# Side-chain substitutions in a nanobody against an Rpn family nuclease

The target is an Rpn family recombination-promoting nuclease/putative transposase from Bacillota.

Target sequence: MSDPIMKEVVNAEMAFTEDEIMRRQYAQREKALRDYRSDMAEARREEKSFIAVNMLRMGMDISLIAKATGLAETEVELLRKKLP

Starting nanobody, numbered sequentially rather than by an antibody scheme: QVQLVESGGGVVQPGRSLRLSCAASGFISSIRFRGWYRQAPGKQRELVARILILIGTTMYADSVKGRFTISRDNSKNTMYLQMNSLKPEDTAVYYCAALTRSPSGEYGYHWGQGTQVTVSS

Predicted complex (target, then binder):
């Protein structure tokens, strides 16, 4: 027959283990959300770069391109240097 | 629409290397970036490495920086992941992914079927 005290110790240990599992799952979900948000932010930034490259090919001024796309002028200049 | 096929997974000892490949076909002009994700048993899928299509800027998860390198061969529409100094913690199914933008402006993920990488002594 198990001692009532030993029964309580086992139950407490099991609850602690379940709490650890929940914390790990939460942390993994939070990382997945951060990865997704990072992916979306980079995708939106890459779209700005596609627009800026088109504007550069049309001969538009770097200052105007930066204002229109929201990119920094230094970023637009870097894109210009990468154009063939 | 976009089809992704991975290859190169396997079983290796710690400290060894593997190179994964991901060939893309279909409507590839919609792709904004490509990447590798991984999922270990009982864990969520996580980003490993990403490369932007136009700029070519790369990003790596902290756990793989300095060991893994993402690259591409545009003539073959193929992306690679060079995995050096492999650790048991790198054991997972590795998925090739592409993030696309539709004409209506919606973003979507496209996934390969996954390739198993197992690092064990």
């Amino acid at each position: 027959m198990s001692d009532p005290i030993m029964k309580e110790v086992v139950n407490a240990e099991m609850a602690f283990t379940e709490d650890e599992i929940m914390r790990r799952q939460y942390a993994q979900r939070e990382k997945a959300l951060r990865d997704y948000r990072s992916d979306m932010a980079e995708a939106r930034r890459e779209e700005k770069s596609f627009i800026a490259v088109n504007m550069l090919r049309m001969g538009m001024d770097i200052s105007l391109i930066a204002k229109a796309t929201g990119l920094a002028e230094t970023e637009v200049e870097l894109l210009r240097k990468k154009l063939p | 629409q976009v089809q992704l096929v991975e290859s190169g997974g396997g079983v290796v000892q710690p400290g060894r290397s593997l190179r994964l490949s991901c060939a893309a076909s279909g409507f590839i002009s919609s792709i904004r970036f490509r990447g590798w994700y991984r999922q270990a048993p009982g864990k969520q899928r996580e980003l490993v490495a990403r490369i932007l299509i136009l700029i070519g800027t790369t990003m790596y998860a902290d756990s793989v920086k300095g060991r893994f390198t993402i690259s591409r061969d545009n003539s073959k529409n193929t992306m690679y992941l060079q995995m050096n100094s492999l650790k048991p913690e790198d054991t997972a199914v590795y998925y090739c992914a592409a993030l696309t933008r539709s004409p209506s402006g919606e973003y979507g993920y496209h996934w390969g079927q996954g390739t198993q990488v197992t690092v064990s002594s």

All structures and binding outcomes here are computed predictions, and none comes from an assay.

(1) The predicted verdict on p.Arg32Lys + p.Met59Leu is strongly destabilizing for binding relative to the starting nanobody, the initial reference. In CDR1, Arg32 forms a salt bridge with target Glu47 and lies against target Glu46 and Phe50, while Met59 in CDR2 only grazes target Ser38. The variant cannot be placed reliably on the target. Lysine keeps the charge but lacks arginine's reach and flat guanidinium group, which may matter, although neither substitution is tested alone.

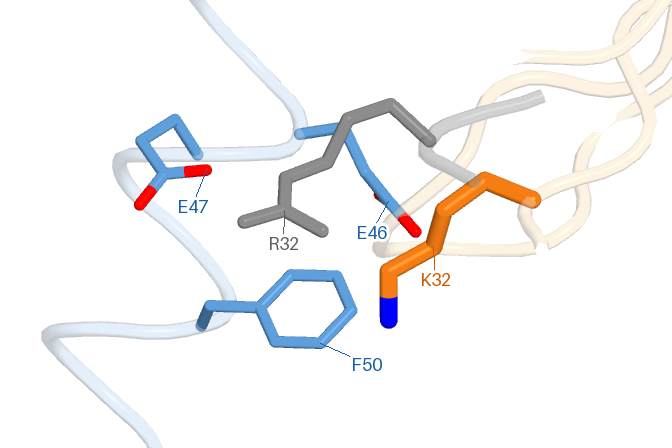
Close-up of p.Arg32Lys laid onto the reference pose, with the old side chain gray, the new one orange, and target Glu46, Glu47 and Phe50 blue. Dashes in these pictures mark polar contacts in a single prediction; only those that persist from model to model count as bonds in the text.

(2) Predicted affinity after p.Arg32Tyr + p.Tyr109Phe is greatly reduced. In CDR3, Tyr109 rests against target Tyr36, Asp39 and Met40 and hydrogen-bonds to the aspartate. No dependable complex emerges for the variant. Phenylalanine lacks the hydroxyl and tyrosine lacks arginine's charge, so the pair plausibly deprives target carboxylates of their partners.

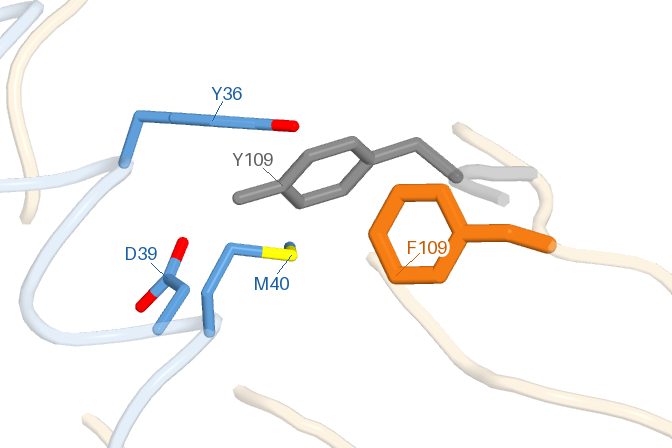
p.Tyr109Phe is laid onto the reference pose beside target Tyr36, Asp39 and Met40.

(3) The model estimates that p.Leu54His sharply diminishes binding. Leu54 in CDR2 hydrogen-bonds through its backbone to target Glu46 and nestles against that residue, Ser49 and Phe50. The variant's placement is uncertain, but a polar imidazole may be a poor replacement for leucine beside the target's aromatic ring.

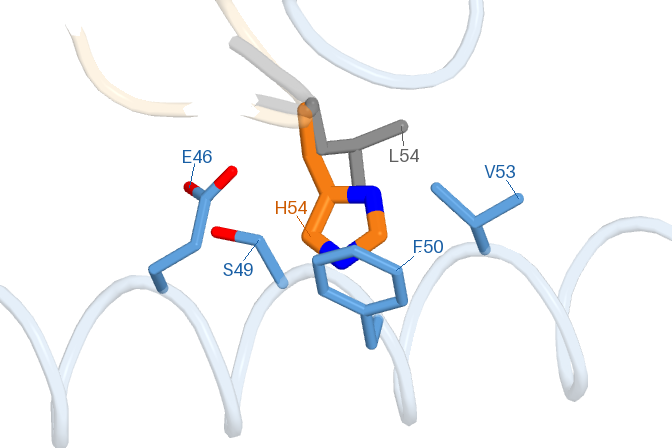
p.Leu54His is laid onto the reference pose beside target Glu46, Ser49, Phe50 and Val53.

(4) The expected effect of p.Leu52Arg on affinity is beneficial. Leu52 in CDR2 scarcely reaches target Glu42 and Glu46, whereas arginine lies along target Glu42, Arg45 and Glu46 and forms a salt bridge with the last. The binder's Arg32 and Arg50 also gain packing. A long cationic side chain seems well suited to glutamates one helical turn apart. This variant becomes the reference.

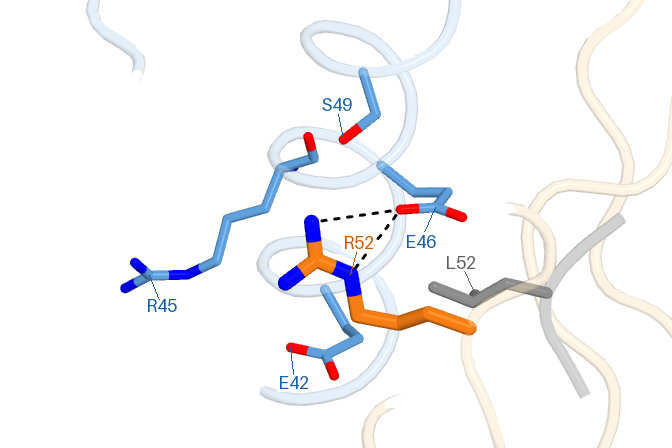
p.Leu52Arg is shown with target Glu42, Arg45, Glu46 and Ser49.

(5) For p.Arg50Tyr + p.Arg101Lys, the computed verdict is strongly destabilizing for binding. Arg50 in CDR2 hydrogen-bonds to target Ser38 and forms salt bridges with target Asp39 and Glu42, while Arg101 in CDR3 pairs with target Glu47. The variant finds no convincing binding mode. Losing the charge at position 50 is a plausible cause, but the lysine may contribute.

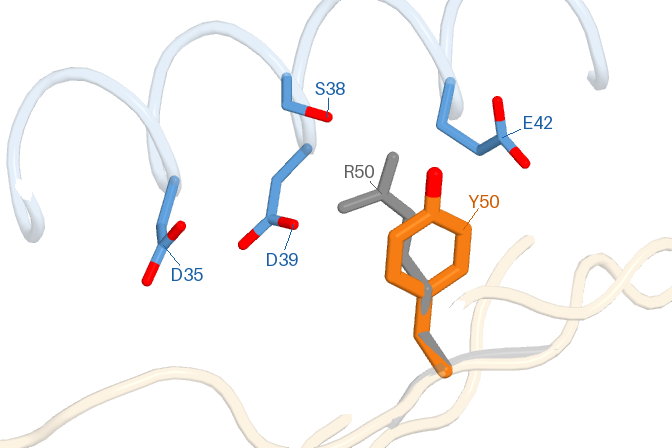
p.Arg50Tyr is laid onto the reference pose beside target Asp35, Ser38, Asp39 and Glu42.

(6) Modelled affinity after p.Arg50Leu + p.Tyr109Leu is greatly reduced. Both original side chains make polar bonds to target Asp39, which leucine cannot supply. With no reliable structure for the variant, a poorly compensated carboxylate remains only an inference.

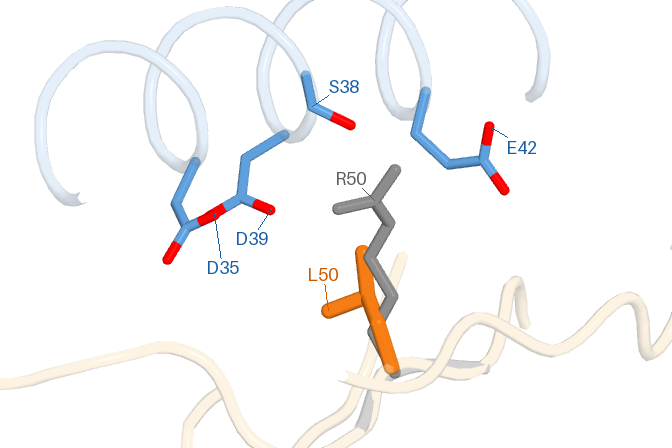
p.Arg50Leu is laid onto the reference pose beside target Asp35, Ser38, Asp39 and Glu42.

(7) The model estimates that p.Arg52Ser + p.Met59Asn severely diminishes binding. Serine is too short to reproduce the packing of Arg52 and cannot form its salt bridge with target Glu46, while Met59 has little contact to lose. This suggests position 52 as the cause, although the substitutions are not separated and the new geometry is unresolved.

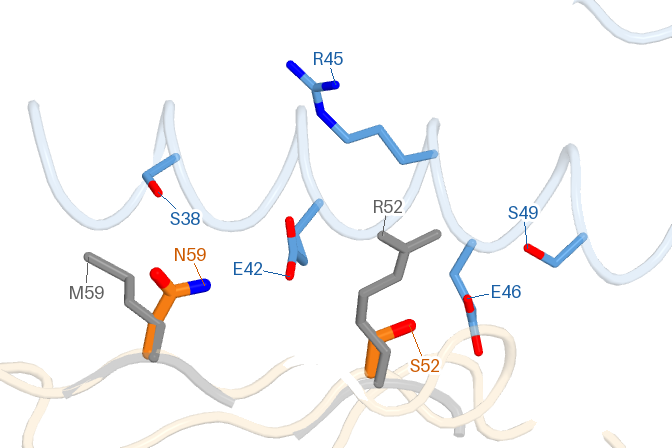
p.Arg52Ser + p.Met59Asn is laid onto the reference pose beside target Ser38, Glu42, Arg45, Glu46 and Ser49.

(8) The predicted effect of p.Arg52His on affinity is highly detrimental. Histidine, shorter and mostly neutral, is unlikely to replace the salt bridge to target Glu46, and no trustworthy pose results. The earlier leucine supports a pose without that bridge, so its loss may not be the whole explanation.

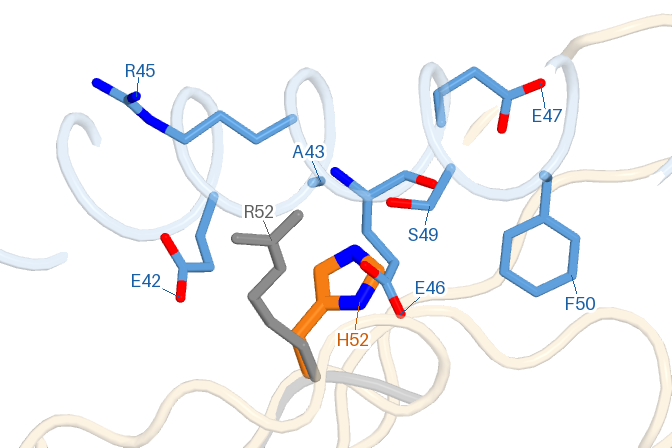
p.Arg52His is laid onto the reference pose near target Glu42, Arg45, Glu46 and Ser49.

(9) The predicted verdict on p.Arg34Met + p.Arg101His is stabilizing for binding. His101 stays against target Glu47, exchanging a salt bridge for a hydrogen bond. Position 34 in CDR1 makes no persistent target contact with either side chain. The contacts do not explain the gain, and both substitutions pass together into the new reference.

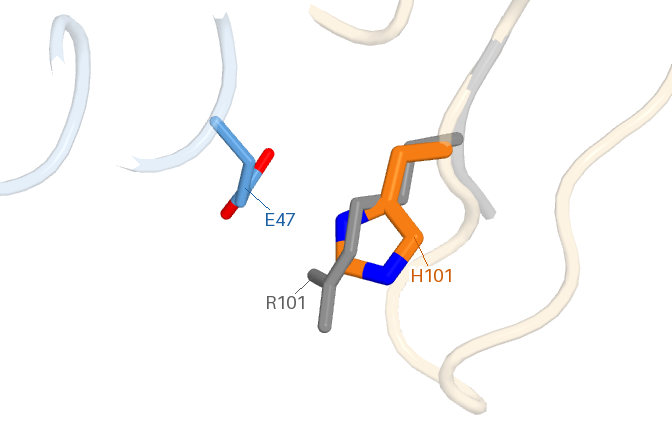
p.Arg101His is shown with target Glu47.

(10) Computed affinity after p.Arg50Lys + p.Arg52Lys is greatly reduced. Lys50 keeps the salt bridges to target Asp39 and Glu42 but loses the hydrogen bond to target Ser38. Lys52 pairs with target Glu42 instead of Glu46 and gives up the hydrogen bond to target Ser49. The nanobody shifts, and its framework Tyr37 loses its bond to target Asp39. Charge alone appears insufficient, perhaps because guanidinium groups can hydrogen-bond across a wider span.

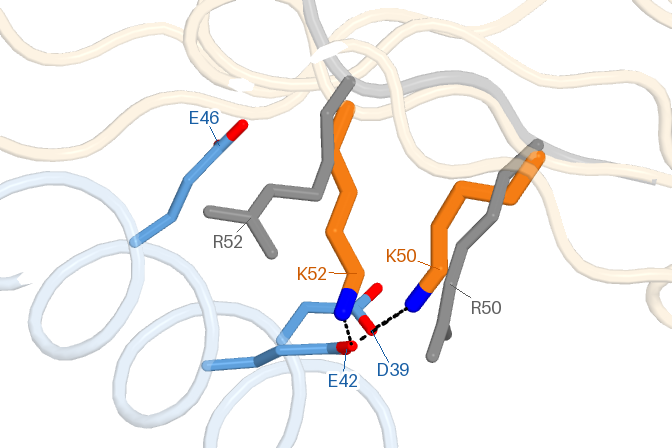
p.Arg50Lys + p.Arg52Lys is shown with target Asp39, Glu42 and Glu46, with the old binder laid onto the new pose.

(11) The model estimates that p.Ile55Leu + p.Tyr107Phe boosts binding. In CDR2, Leu55 retains the backbone hydrogen bond to target Glu46 and the contact with target Leu79, but leaves target Glu75. In CDR3, the ring at 107 stays on target Ala43 and Arg44 and trades target Met40 for Glu47. A better nonpolar fit is possible, though neither substitution can be credited alone. Both enter the reference.

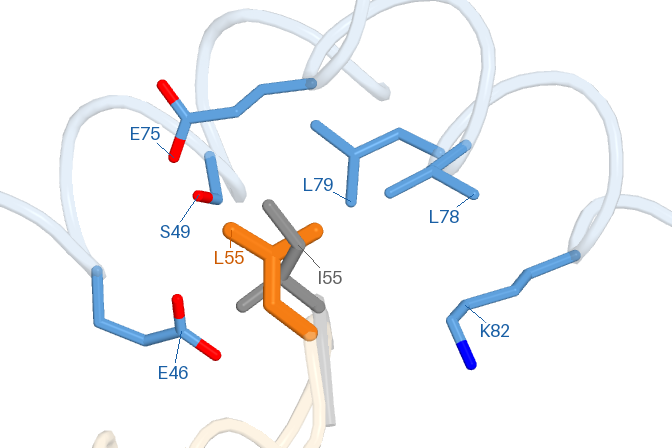
p.Ile55Leu is shown with target Glu46, Ser49, Glu75, Leu78, Leu79 and Lys82.

(12) The expected effect of p.Ser29Met + p.Arg32Ile on affinity is highly detrimental. In CDR1, Ser29 merely brushes target Phe50, and methionine makes no lasting contact. Ile32 touches target Ala43 and Glu46 but loses arginine's salt bridge to target Glu47 and its packing against target Phe50. The binder's Leu55 also loses its backbone hydrogen bond. The missing arginine is the likelier cause, though it is not isolated here.

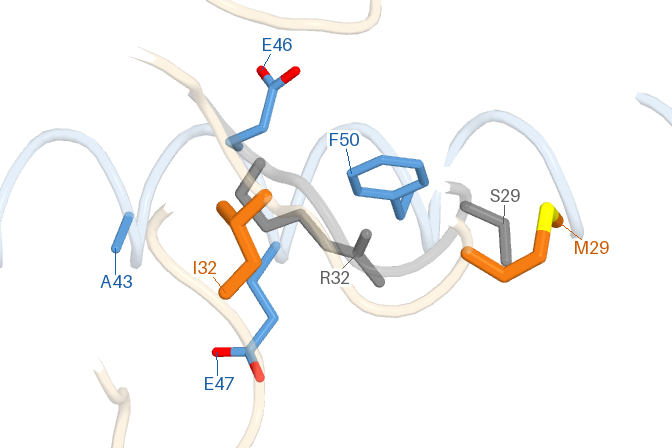
p.Ser29Met + p.Arg32Ile is shown with target Ala43, Glu46, Glu47 and Phe50.

(13) For p.Phe33Val, the computed verdict is roughly neutral for binding. This CDR1 position keeps its contacts with target Glu42 and Ala43 but releases target Asp39, against which the binder's Arg50 and Leu99 now pack. Their compensation may explain why the ring is dispensable, even as His101 loses its hydrogen bond to target Glu47. The reference keeps Phe33.

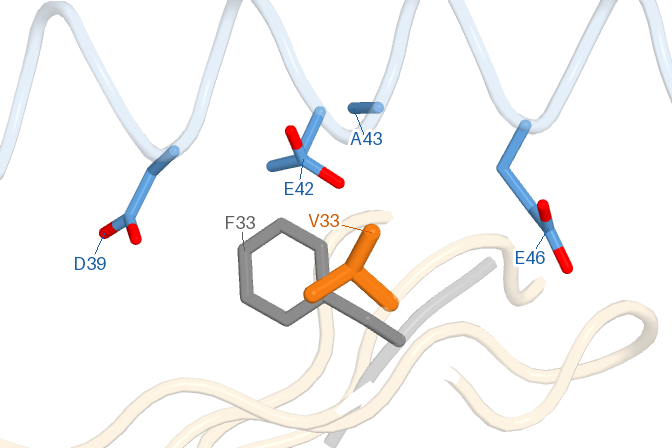
p.Phe33Val is shown with target Asp39, Glu42, Ala43 and Glu46.

(14) Predicted affinity after p.Arg32Asn is reduced. Asparagine sits against target Ala43 and Glu46 and hydrogen-bonds to the alanine's backbone, while the binder's Arg52 gains a salt bridge to target Glu75. These additions apparently fail to repay the lost contacts with target Glu47 and Phe50.

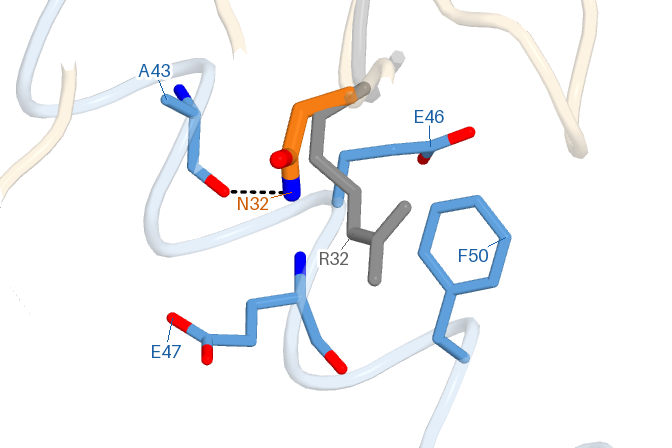
p.Arg32Asn is shown with target Ala43, Glu46, Glu47 and Phe50.

(15) The model estimates that p.Tyr109Arg sharply diminishes binding. Arginine still touches target Tyr36 and forms a salt bridge with target Asp39, but tyrosine's packing against that aspartate and target Met40 disappears. The ring's fit seems to be worth more than an added ion pair, even with the binder's Arg52 gaining salt bridges elsewhere.

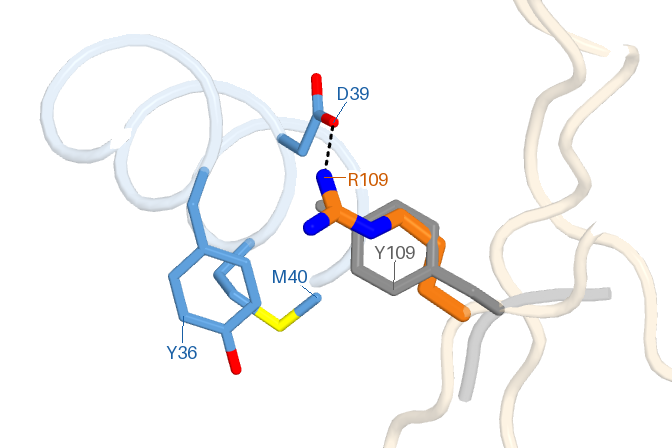
p.Tyr109Arg is shown with target Tyr36, Asp39 and Met40.

(16) The predicted effect of p.Leu55Phe + p.Phe107Ser on affinity is highly detrimental. Phe55 meets target Leu79 and Lys82 but loses the backbone hydrogen bond to target Glu46. Ser107 touches target Met40 in place of Ala43, Arg44 and Glu47. The nanobody moves, bringing its Arg52 near the like-charged target Lys82. Added bulk at 55, lost bulk at 107, or both could be responsible.

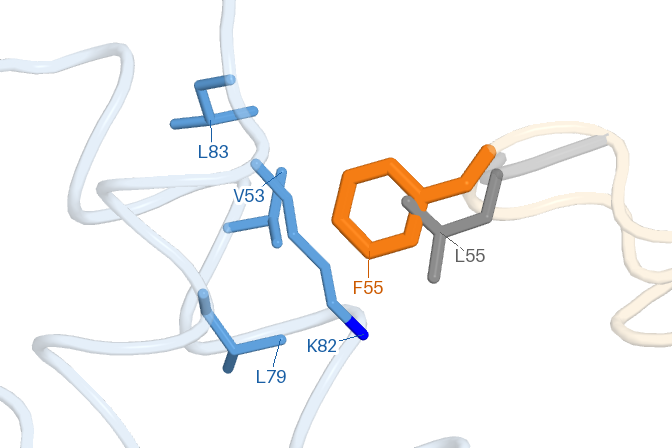
p.Leu55Phe is shown with target Val53, Leu79, Lys82 and Leu83, with the old binder laid onto the new pose.

(17) The modelled verdict on p.Arg52Ser + p.Leu55Ile is strongly destabilizing for binding. Ser52 offers only a hydrogen bond to target Glu46, and Ile55 touches that glutamate without the backbone bond. The pose changes, drawing the binder's Arg32 off target Phe50. Since earlier references accommodate Ile55, the serine is the more probable cause.

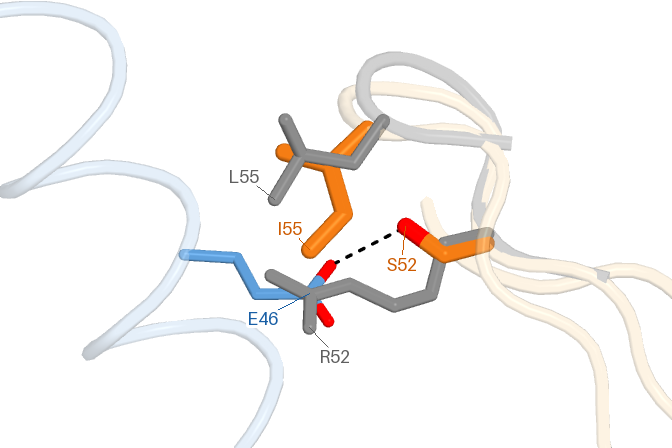
p.Arg52Ser + p.Leu55Ile is shown with target Glu46, with the old binder laid onto the new pose.

(18) Expected affinity after p.Arg32Val + p.Tyr109Asn is greatly reduced. Valine cannot form a salt bridge with target Glu47, and asparagine lacks the ring that covers target Tyr36 and Met40. Either loss might account for the result, but the complex is too uncertain to show new contacts.

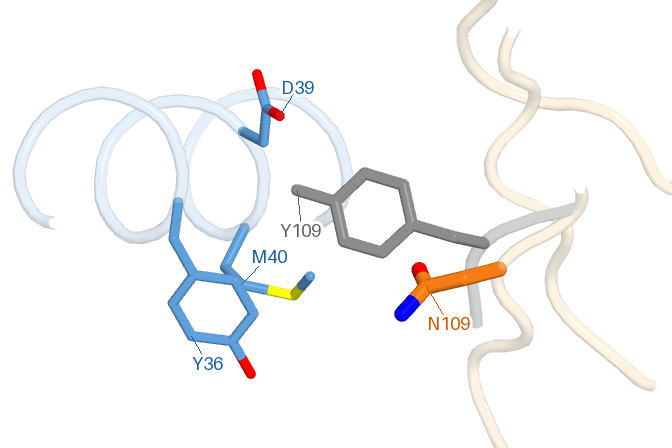
p.Tyr109Asn is laid onto the reference pose beside target Tyr36, Asp39 and Met40.

(19) The model estimates that p.Phe33Gly + p.Phe107Trp severely diminishes binding. Glycine abandons the packing against target Asp39, Glu42 and Ala43, while Trp107 keeps target Ala43 and Arg44 and exchanges target Glu47 for Met40. In the framework, Tyr37 loses its hydrogen bond to target Asp39, and the binder's own Glu46 loses its salt bridge to target Lys31. A gap at 33 or crowding at 107 may unsettle the wider interface.

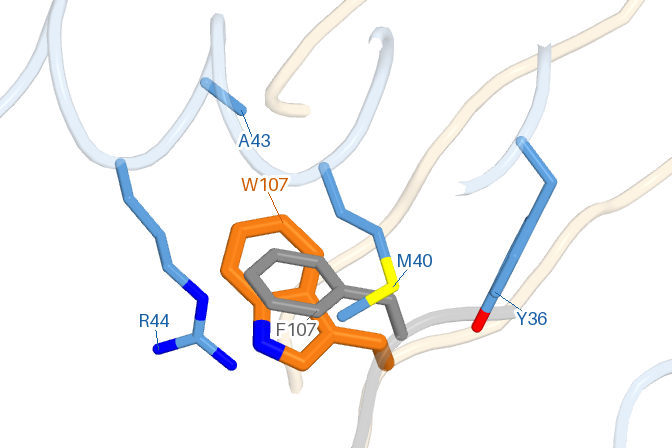
p.Phe107Trp is shown with target Tyr36, Met40, Ala43 and Arg44, with the old binder laid onto the new pose.

The highest-ranked variant is the reference from trial 11, carrying p.Arg34Met + p.Leu52Arg + p.Ile55Leu + p.Arg101His + p.Tyr107Phe. Its predicted binding is far better than that of the starting nanobody, and its interface is modelled with moderate confidence.

Final sequence: QVQLVESGGGVVQPGRSLRLSCAASGFISSIRFMGWYRQAPGKQRELVARIRILLGTTMYADSVKGRFTISRDNSKNTMYLQMNSLKPEDTAVYYCAALTHSPSGEFGYHWGQGTQVTVSS

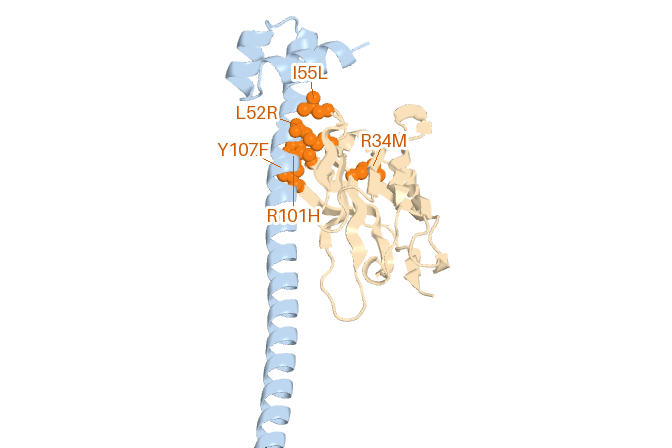
The whole final complex shows the target in pale blue, the binder in pale orange, and side chains that differ from the start as orange spheres.

The predictions favor a binder that lines the target's acidic helical face with arginines: Arg50 at target Asp39 and Glu42, Arg52 at target Glu46, and Arg32 at target Glu47. They also favor Tyr109, which combines aromatic packing with a hydrogen bond to target Asp39. The backbone of binder residues 53 to 55 holds target Glu46, with Leu54 and Leu55 against the target's nonpolar surface, and framework residues extend the interface toward target Gln28.

The best variant has phenylalanine at binder position 107, histidine at 101 and methionine at 34, although these, like Leu55, are judged only in pairs. Position 33 accepts phenylalanine or valine.

The predictions argue against shortening or neutralizing the interface arginines, against histidine at 54, and against trading the ring at 109 for a charge. On the evidence of paired substitutions, they also disfavor lysine at 32, 50 and 52, glycine at 33, phenylalanine at 55, and serine or tryptophan at 107. Against this target, complementary charge appears to help when the side chain also has the reach and shape to pack along the helix.